# Side-chain substitutions in a nanobody against an NTF2 family protein

The target was a nuclear transport factor 2 (NTF2) family protein from Pseudomonadota.

Target sequence: MDKNALSLIHSQLHQYFDALYFCDVNRLQQVFHPDAIYINATDHPLSKLEMASYFSIVEKRIPPASQNALRQDKVVSINLIHERLAIVHVECAIQPKYFYDALTLIYEHQQWKIISKVFQYEIL

Starting nanobody, numbered sequentially rather than by an antibody scheme: DVQLVESGGGLVQAGGSLRLSCAASGFTFSSYLMYWGRQAPGKGREWVSGIDKDGGRTAYASSVKGRFTISRDNAKNTLYLQMNNLKPEDTALYYCARDDGFEFGPDYWGQGTQVTVSS

Predicted starting complex, target first:
């Protein structure tokens, strides 16, 4: 078992970035809690998705990897709130969009999982 | 029924200019980000330019920055691409696309208009 909660969270975040880059639903299912929520906070009306809908969208998209897109993945901050709760700020580019993710992670069954993803994006 | 219909392609000599148009119908045009993409023979699709919903922000691939200008007219449901100083490497099928705001790029593409730049 990894001795450091931050190290485990970083490992999950790398899986998260890889899953987005490859549009890999199996990896998304490993890092997202099944009851997690997904909220697009840029567009109106506010777009909310449950995991099944989010994974269905990912499954149908052309992966950034297939276009050899440059990666700009960034872990900005990880704040351990308590033993089993973390607030994480990450950013990534999927051109021409740049994403600002507010992630809430919880620790269950020896694994950190995303329980909430709320994001904004802009065109760079 | 969603439609994106590109026009304005053609044959042009290097150094020339073309203006592409994309007529949109079947959805609320002003609610979507819009892109131009292209596909050269034997290559995958690449993004060229994008524009936000009100036209306030634009983005360009490095290969076209300074030469191409994206714009939109939400009253006419039309997306444009002004292409100046064209090069043979700009030869491609050019298509417009709409984006629903998720991480993974556009959810609908047009059929495309061919641009051929002769040397």
């Amino acid at each position: 078992m990894d001795k450091n909660a931050l190290s485990l969270i970083h490992s999950q975040l790398h899986q998260y970035f890889d899953a987005l880059y490859f549009c890999d639903v199996n990896r998304l299912q490993q890092v997202f809690h099944p009851d997690a929520i997904y909220i697009n906070a840029t567009d109106h009306p506010l777009s909310k998705l449950e995991m099944a809908s989010y994974f269905s969208i990912v499954e149908k998209r052309i992966p950034p990897a297939s276009q050899n897109a440059l990666r700009q993945d960034k872990v900005v901050s990880i704040n351990l709130i308590h033993e089993r709760l973390a607030i994480v700020h990450v950013e990534c580019a999927i051109q021409p969009k740049y994403f600002y993710d507010a992630l809430t992670l919880i620790y269950e069954h020896q694994q950190w999982k995303i329980i909430s993803k709320v994001f904004q994006y802009e065109i760079l | 029924d969603v439609q994106l219909v590109e026009s304005g392609g053609g044959l042009v000599q290097a150094g020339g200019s073309l203006r592409l148009s994309c007529a949109a119908s079947g959805f609320t045009f002003s609610s979507y980000l819009m892109y131009w993409g292209r596909q050269a023979p034997g290559k995958g699709r690449e993004w060229v330019s994008g524009i936000d919903k009100d036209g306030g922000r634009t983005a360009y691939a490095s290969s076209v920055k300074g030469r191409f200008t994206i714009s939109r007219d939400n009253a006419k449901n039309t997306l444009y691409l002004q292409m100046n100083n064209l090069k043979p490497e700009d030869t491609a099928l050019y298509y417009c696309a709409r984006d629903d705001g998720f991480e993974f790029g556009p959810d609908y593409w047009g059929q495309g208009t061919q641009v051929t730049v002769s040397s």

All structures and binding effects described here were predicted computationally, not measured in experiments.

## 1. F104D

The first candidate carried F104D in the binder's CDR3 loop, and predicted affinity decreased sharply. The phenylalanine had rested against target residues L20, C23, Y54, V58 and R61, a largely hydrophobic patch. With aspartate, the binder could not be placed reliably. A short, charged side chain would probably leave this space unfilled and be costly to strip of water. The starting design remained the current lead.

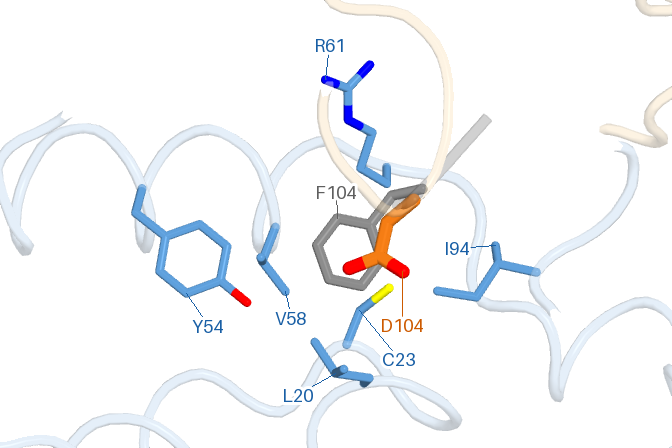
F104D near target L20, C23, Y54, V58 and R61, with the old side chain in gray, the new one in orange and target residues in blue. Here and below, any dashes link polar atoms that lie close in one sampled model; the discussion ignores those that don't recur across predictions.

## 2. Y35N

Y35N, in CDR1, came out ahead in the prediction and became the current lead. Both tyrosine and the smaller asparagine lay against target P96, so the contact changes were elsewhere. Binder D100 and F104 gained backbone hydrogen bonds to target K97, and binder D107 met target R61. Meanwhile, hydrogen bonds from binder R45 to target Q67 and from binder W47 to target Q95 disappeared, as did packing between binder E103 and target I94. Removing the bulky ring may have let CDR3 settle more favorably.

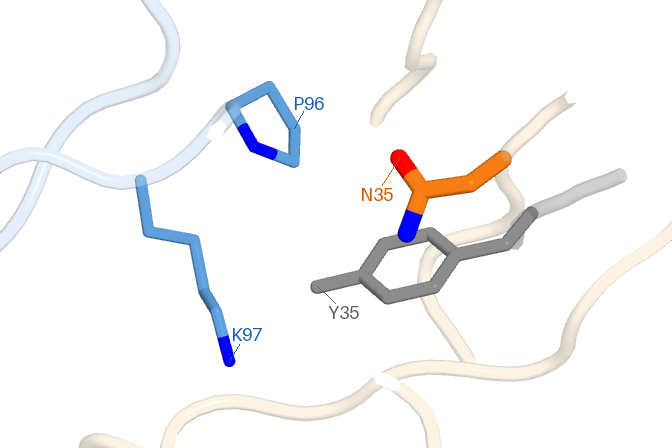
Y35N beside target P96 and K97.

## 3. F102Y

Adding a hydroxyl in CDR3 with F102Y left predicted affinity about the same. Either ring packed against target Y38, L49 and I57, and the backbone hydrogen bond to target K97 persisted. New hydrogen bonds linked binder E103 to target Y16 and the backbones of binder G105 and target I62, without evident benefit. The site appeared to tolerate either aromatic residue, and the current lead kept phenylalanine.

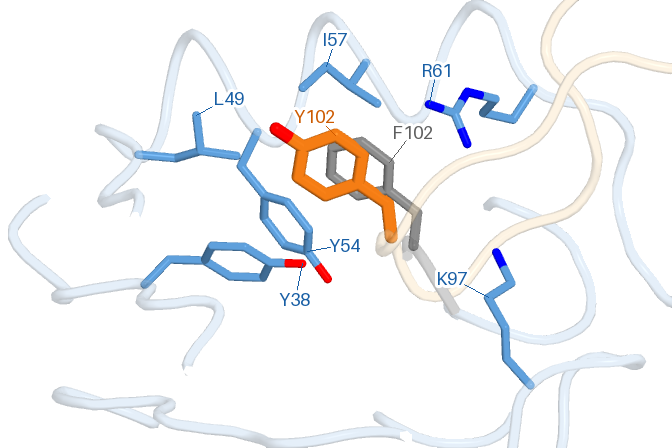
F102Y among target Y38, L49, Y54, I57 and K97.

## 4. T58M

The CDR2 substitution T58M made no appreciable difference to the prediction. Threonine only grazed target I123, and the longer methionine did likewise. Extra hydrophobic surface generally helps when it is buried, and this position seemed to offer little opportunity. The substitution was not retained.

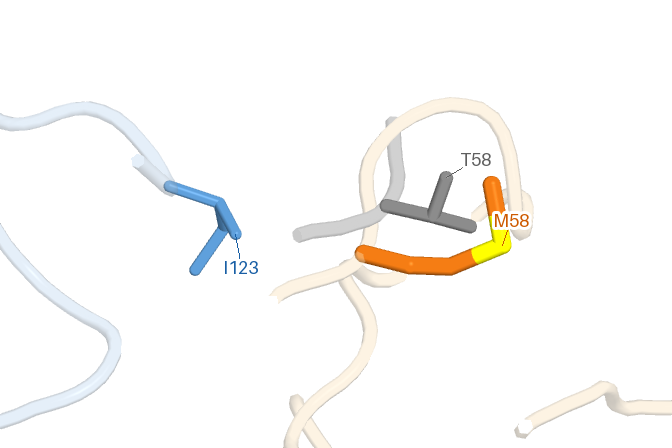
T58M with target I123.

## 5. G101E

With G101E in CDR3, predicted affinity increased. Glycine had made only glancing contact with target N40, D43, F99, F119 and Y121, whereas glutamate packed against N40 and Y121. It also brought a negative charge close to target D43, but filling the space apparently outweighed any repulsion. The current lead now carried Y35N+G101E.

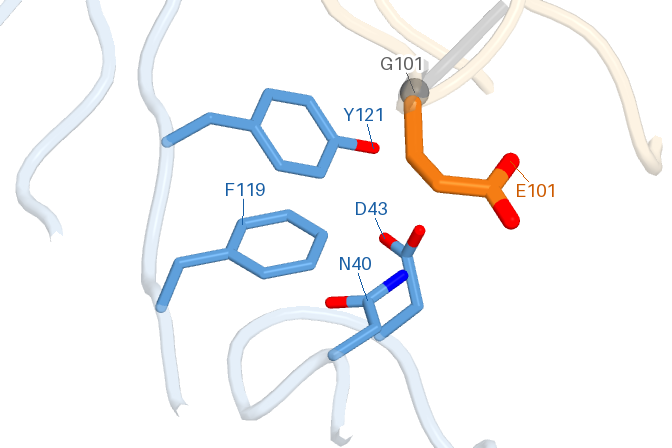
G101E near target N40, D43, F119 and Y121.

## 6. F102G

F102G was predicted to destabilize the complex greatly. In the current lead, the ring lay against target Y38, L49, Y54 and I57. Without it, the binder shifted, and glycine made backbone hydrogen bonds to target D43 and Y121 as well as K97.

Binder R57, E101 and E103 gained contacts with target I123, D43 and Y38, respectively. However, binder L33 and D99 lost their packing against target K97, and binder D100 lost its salt bridge to target R61. The new contacts seemed a poor replacement for aromatic packing, and the candidate was dropped.

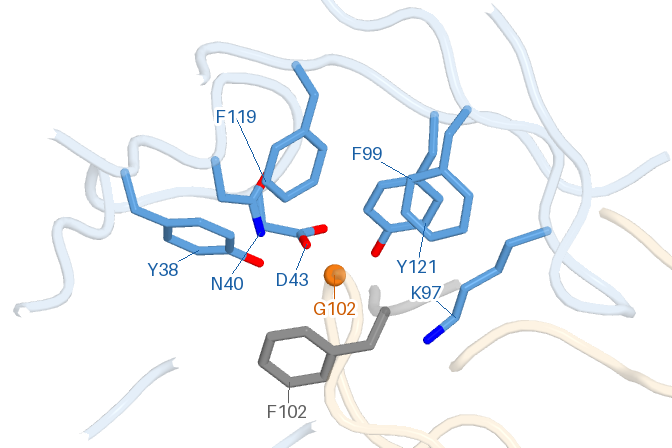
F102G with target Y38, D43, K97 and Y121.

## 7. F102N

Asparagine at the same position, F102N, came out far behind in the prediction. No dependable binding pose emerged, so its contacts could not be assigned. A small polar amide probably could not cover the surface of target Y38, L49, Y54 and I57 as the ring had. Phenylalanine stayed.

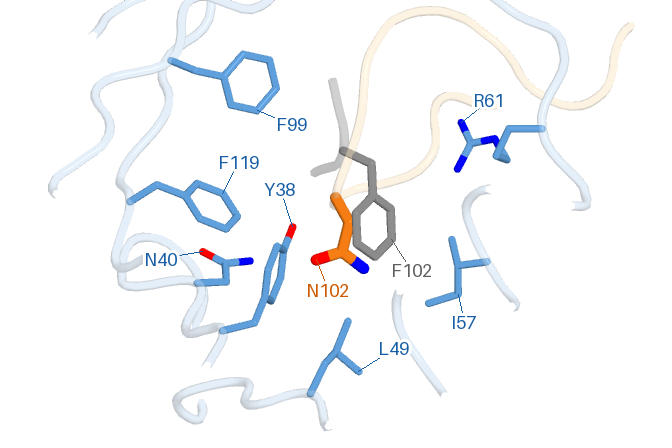
F102N overlaid on the earlier design's pose, near target Y38, L49, I57 and F99.

## 8. E103A

Predicted affinity was much lower with E103A, also in CDR3. The glutamate had packed against target L20 and F99 and formed a salt bridge with target K117, despite lying near the like-charged target D101. The alanine candidate had no trustworthy placement and was set aside. A methyl group presumably offered too little reach and no partner for the lysine.

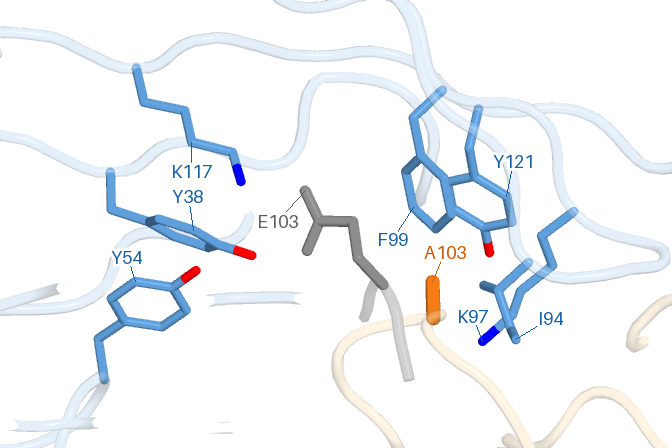
E103A superimposed on the earlier design's pose, with target Y38, I94, F99 and K117.

## 9. E103Q

E103Q lowered predicted affinity, though less severely than alanine had. Glutamine preserved the packing against target L20 and F99, added target C92, and hydrogen-bonded to target D101 and K117. It removed the nearby repulsion but also the salt bridge. Together, these substitutions suggested that both length and negative charge mattered here. The current lead retained glutamate.

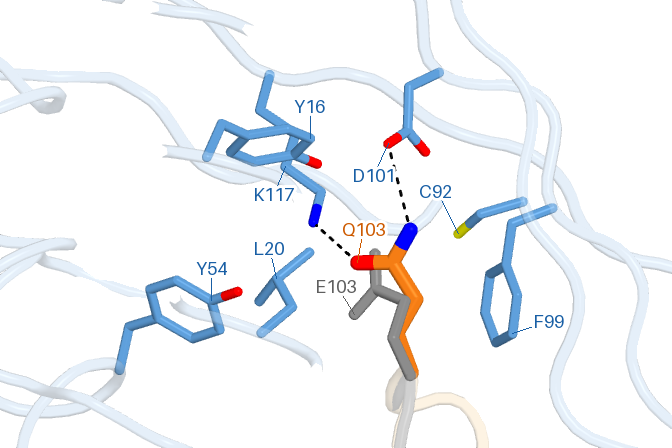
E103Q among target L20, C92, F99, D101 and K117.

## 10. F102Q

The next candidate, F102Q, showed a large decrease in predicted affinity. Its position on the target was too uncertain to interpret. Glutamine reaches farther than asparagine, but it still lacks the broad nonpolar face that phenylalanine presented to target Y38, L49, Y54 and I57, which may explain the similar outcome. The current lead was unchanged.

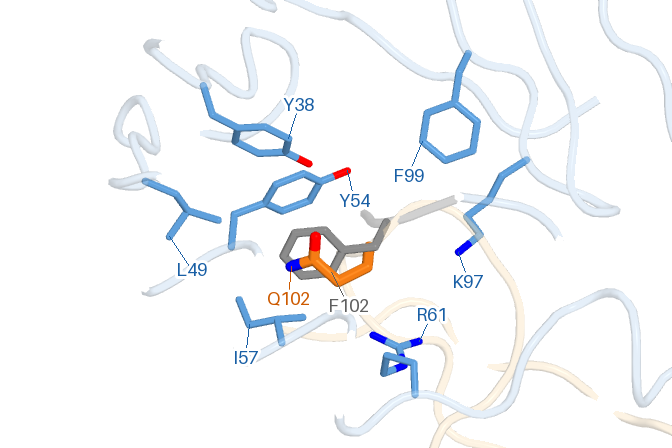
F102Q placed on the earlier design's pose, beside target Y38, L49, Y54 and I57.

## 11. D100E

Lengthening a CDR3 side chain with D100E put the candidate far behind in the prediction. Like aspartate, glutamate formed a salt bridge with target R61 and a backbone hydrogen bond to target K97. Packing was lost between binder D99 and target K97 and between binder F104 and target P64, while binder R57 gained contact with target I123. The extra methylene may have strained the loop, but these modest changes did not explain so large an effect. Aspartate was kept.

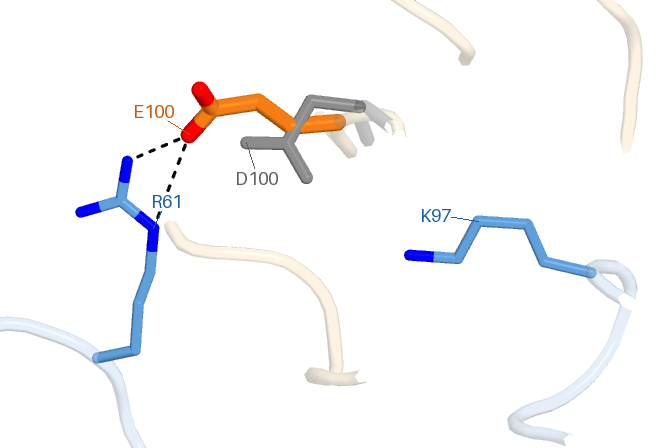
D100E next to target R61 and K97.

## 12. E101Q

E101Q finished roughly level with the current lead in the prediction. Glutamine still packed against target N40 and Y121, added a hydrogen bond to N40, and removed the like charge near target D43. In contrast to binder position 103, this site seemed to depend more on occupying space than on charge. Glutamate remained in place.

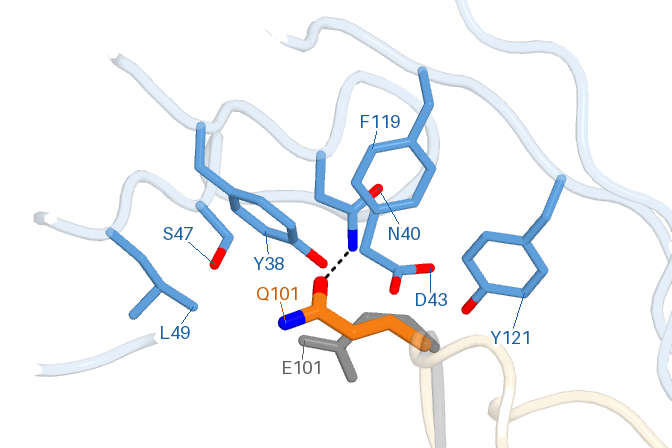
E101Q with target Y38, N40, D43 and Y121.

## 13. D52W

In CDR2, D52W was predicted to stabilize the complex. Aspartate had scarcely reached target I123, whereas tryptophan spread across target T42, Y121, E122 and I123. Binder R57 also packed against target I123, and binder E101 gained hydrogen bonds to target Y38 and N40. The large indole probably helped by covering unused surface, and removing a negative charge from this acidic neighborhood may have contributed. The current lead became Y35N+D52W+G101E.

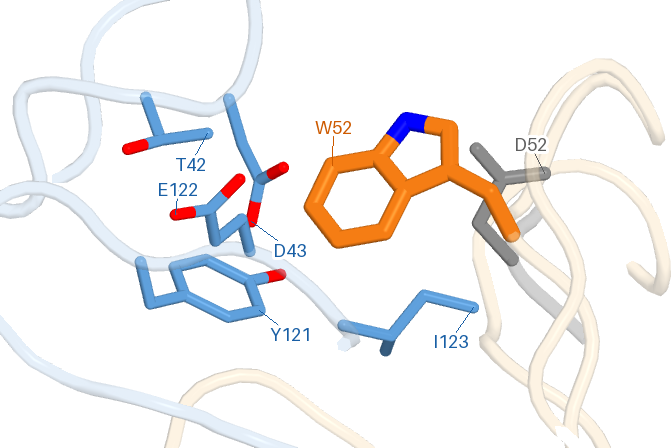
D52W beside target T42, D43, Y121, E122 and I123.

## 14. F104P

Predicted affinity decreased steeply with F104P. Phenylalanine had nestled among target L20, C23, V58, R61 and P64, with a backbone hydrogen bond to target K97. Proline merely brushed target R61, P64, I94 and K97. Farther away, binder W52 lost its packing against target T42 and E122, and binder K53 lost its salt bridge to target D43. Proline is compact, restricts the backbone and lacks an amide hydrogen, any of which could have hurt. It was not adopted.

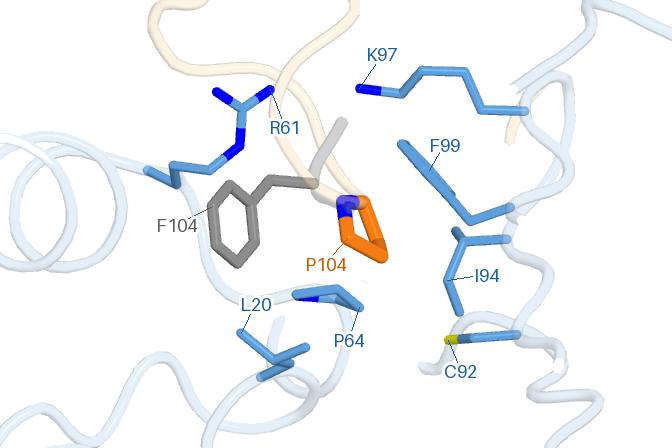
F104P near target L20, R61, P64, I94 and K97.

## 15. L33I

The CDR1 substitution L33I left predicted affinity essentially unchanged. Isoleucine maintained leucine's packing against target K97 and Y121 and added I123, while binder E101 lost its hydrogen bond to target Y38. These similarly sized hydrophobic residues seemed to serve equally well, and the current lead kept leucine.

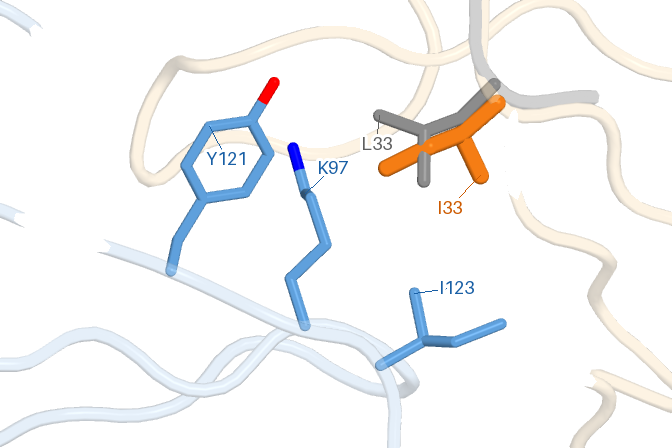
L33I alongside target K97, Y121 and I123.

## 16. F102N

F102N was tried again, now with D52W present, and predicted affinity was far lower than for the current lead. As before, no reliable pose was found. The added CDR2 contacts apparently could not compensate for losing the ring against target Y38, L49, Y54 and I57. The substitution was discarded.

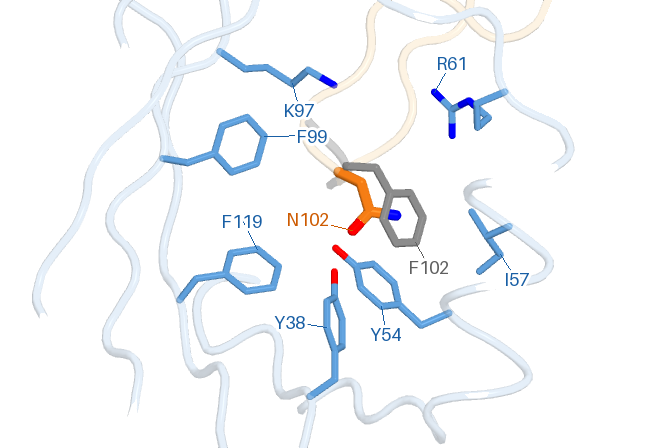
F102N mapped onto the earlier design's pose, with target Y38, Y54, I57 and K97.

## The final design

The best design overall carried Y35N+D52W+G101E. It came out far ahead of the starting nanobody in the prediction, and its interface was modelled with confidence.

Final sequence: DVQLVESGGGLVQAGGSLRLSCAASGFTFSSYLMNWGRQAPGKGREWVSGIWKDGGRTAYASSVKGRFTISRDNAKNTLYLQMNNLKPEDTALYYCARDDEFEFGPDYWGQGTQVTVSS

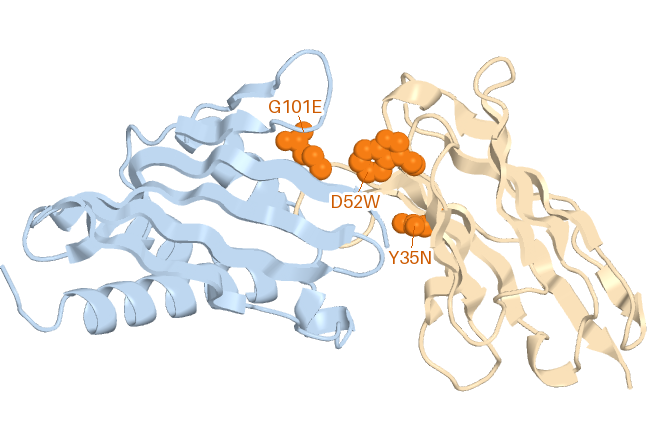
The final complex, with the target in pale blue, the binder in pale orange and the side chains from Y35N+D52W+G101E as orange spheres.

## What this target wants from a binder

The predictions favored an interface built around CDR3, with aromatic side chains on the target's hydrophobic patches. Binder position 102 accepted phenylalanine or tyrosine against target Y38, L49 and I57. Position 104 favored phenylalanine against target L20, C23, V58, R61 and P64. Beside these rings, the preferred acids were specific: aspartate at binder position 100, facing target R61 and K97, and glutamate at 103, facing target K117.

Around that core, the predictions rewarded tryptophan at binder position 52, covering target T42 and Y121 through I123, and glutamate or glutamine at 101, against target N40 and Y121. Asparagine was preferred to tyrosine at binder position 35, while the substitutions at 33 and 58 were neutral.

The changes to avoid, according to the predictions, were glycine or polar amides at binder position 102, aspartate or proline at 104, alanine or glutamine at 103, and the longer acid at 100.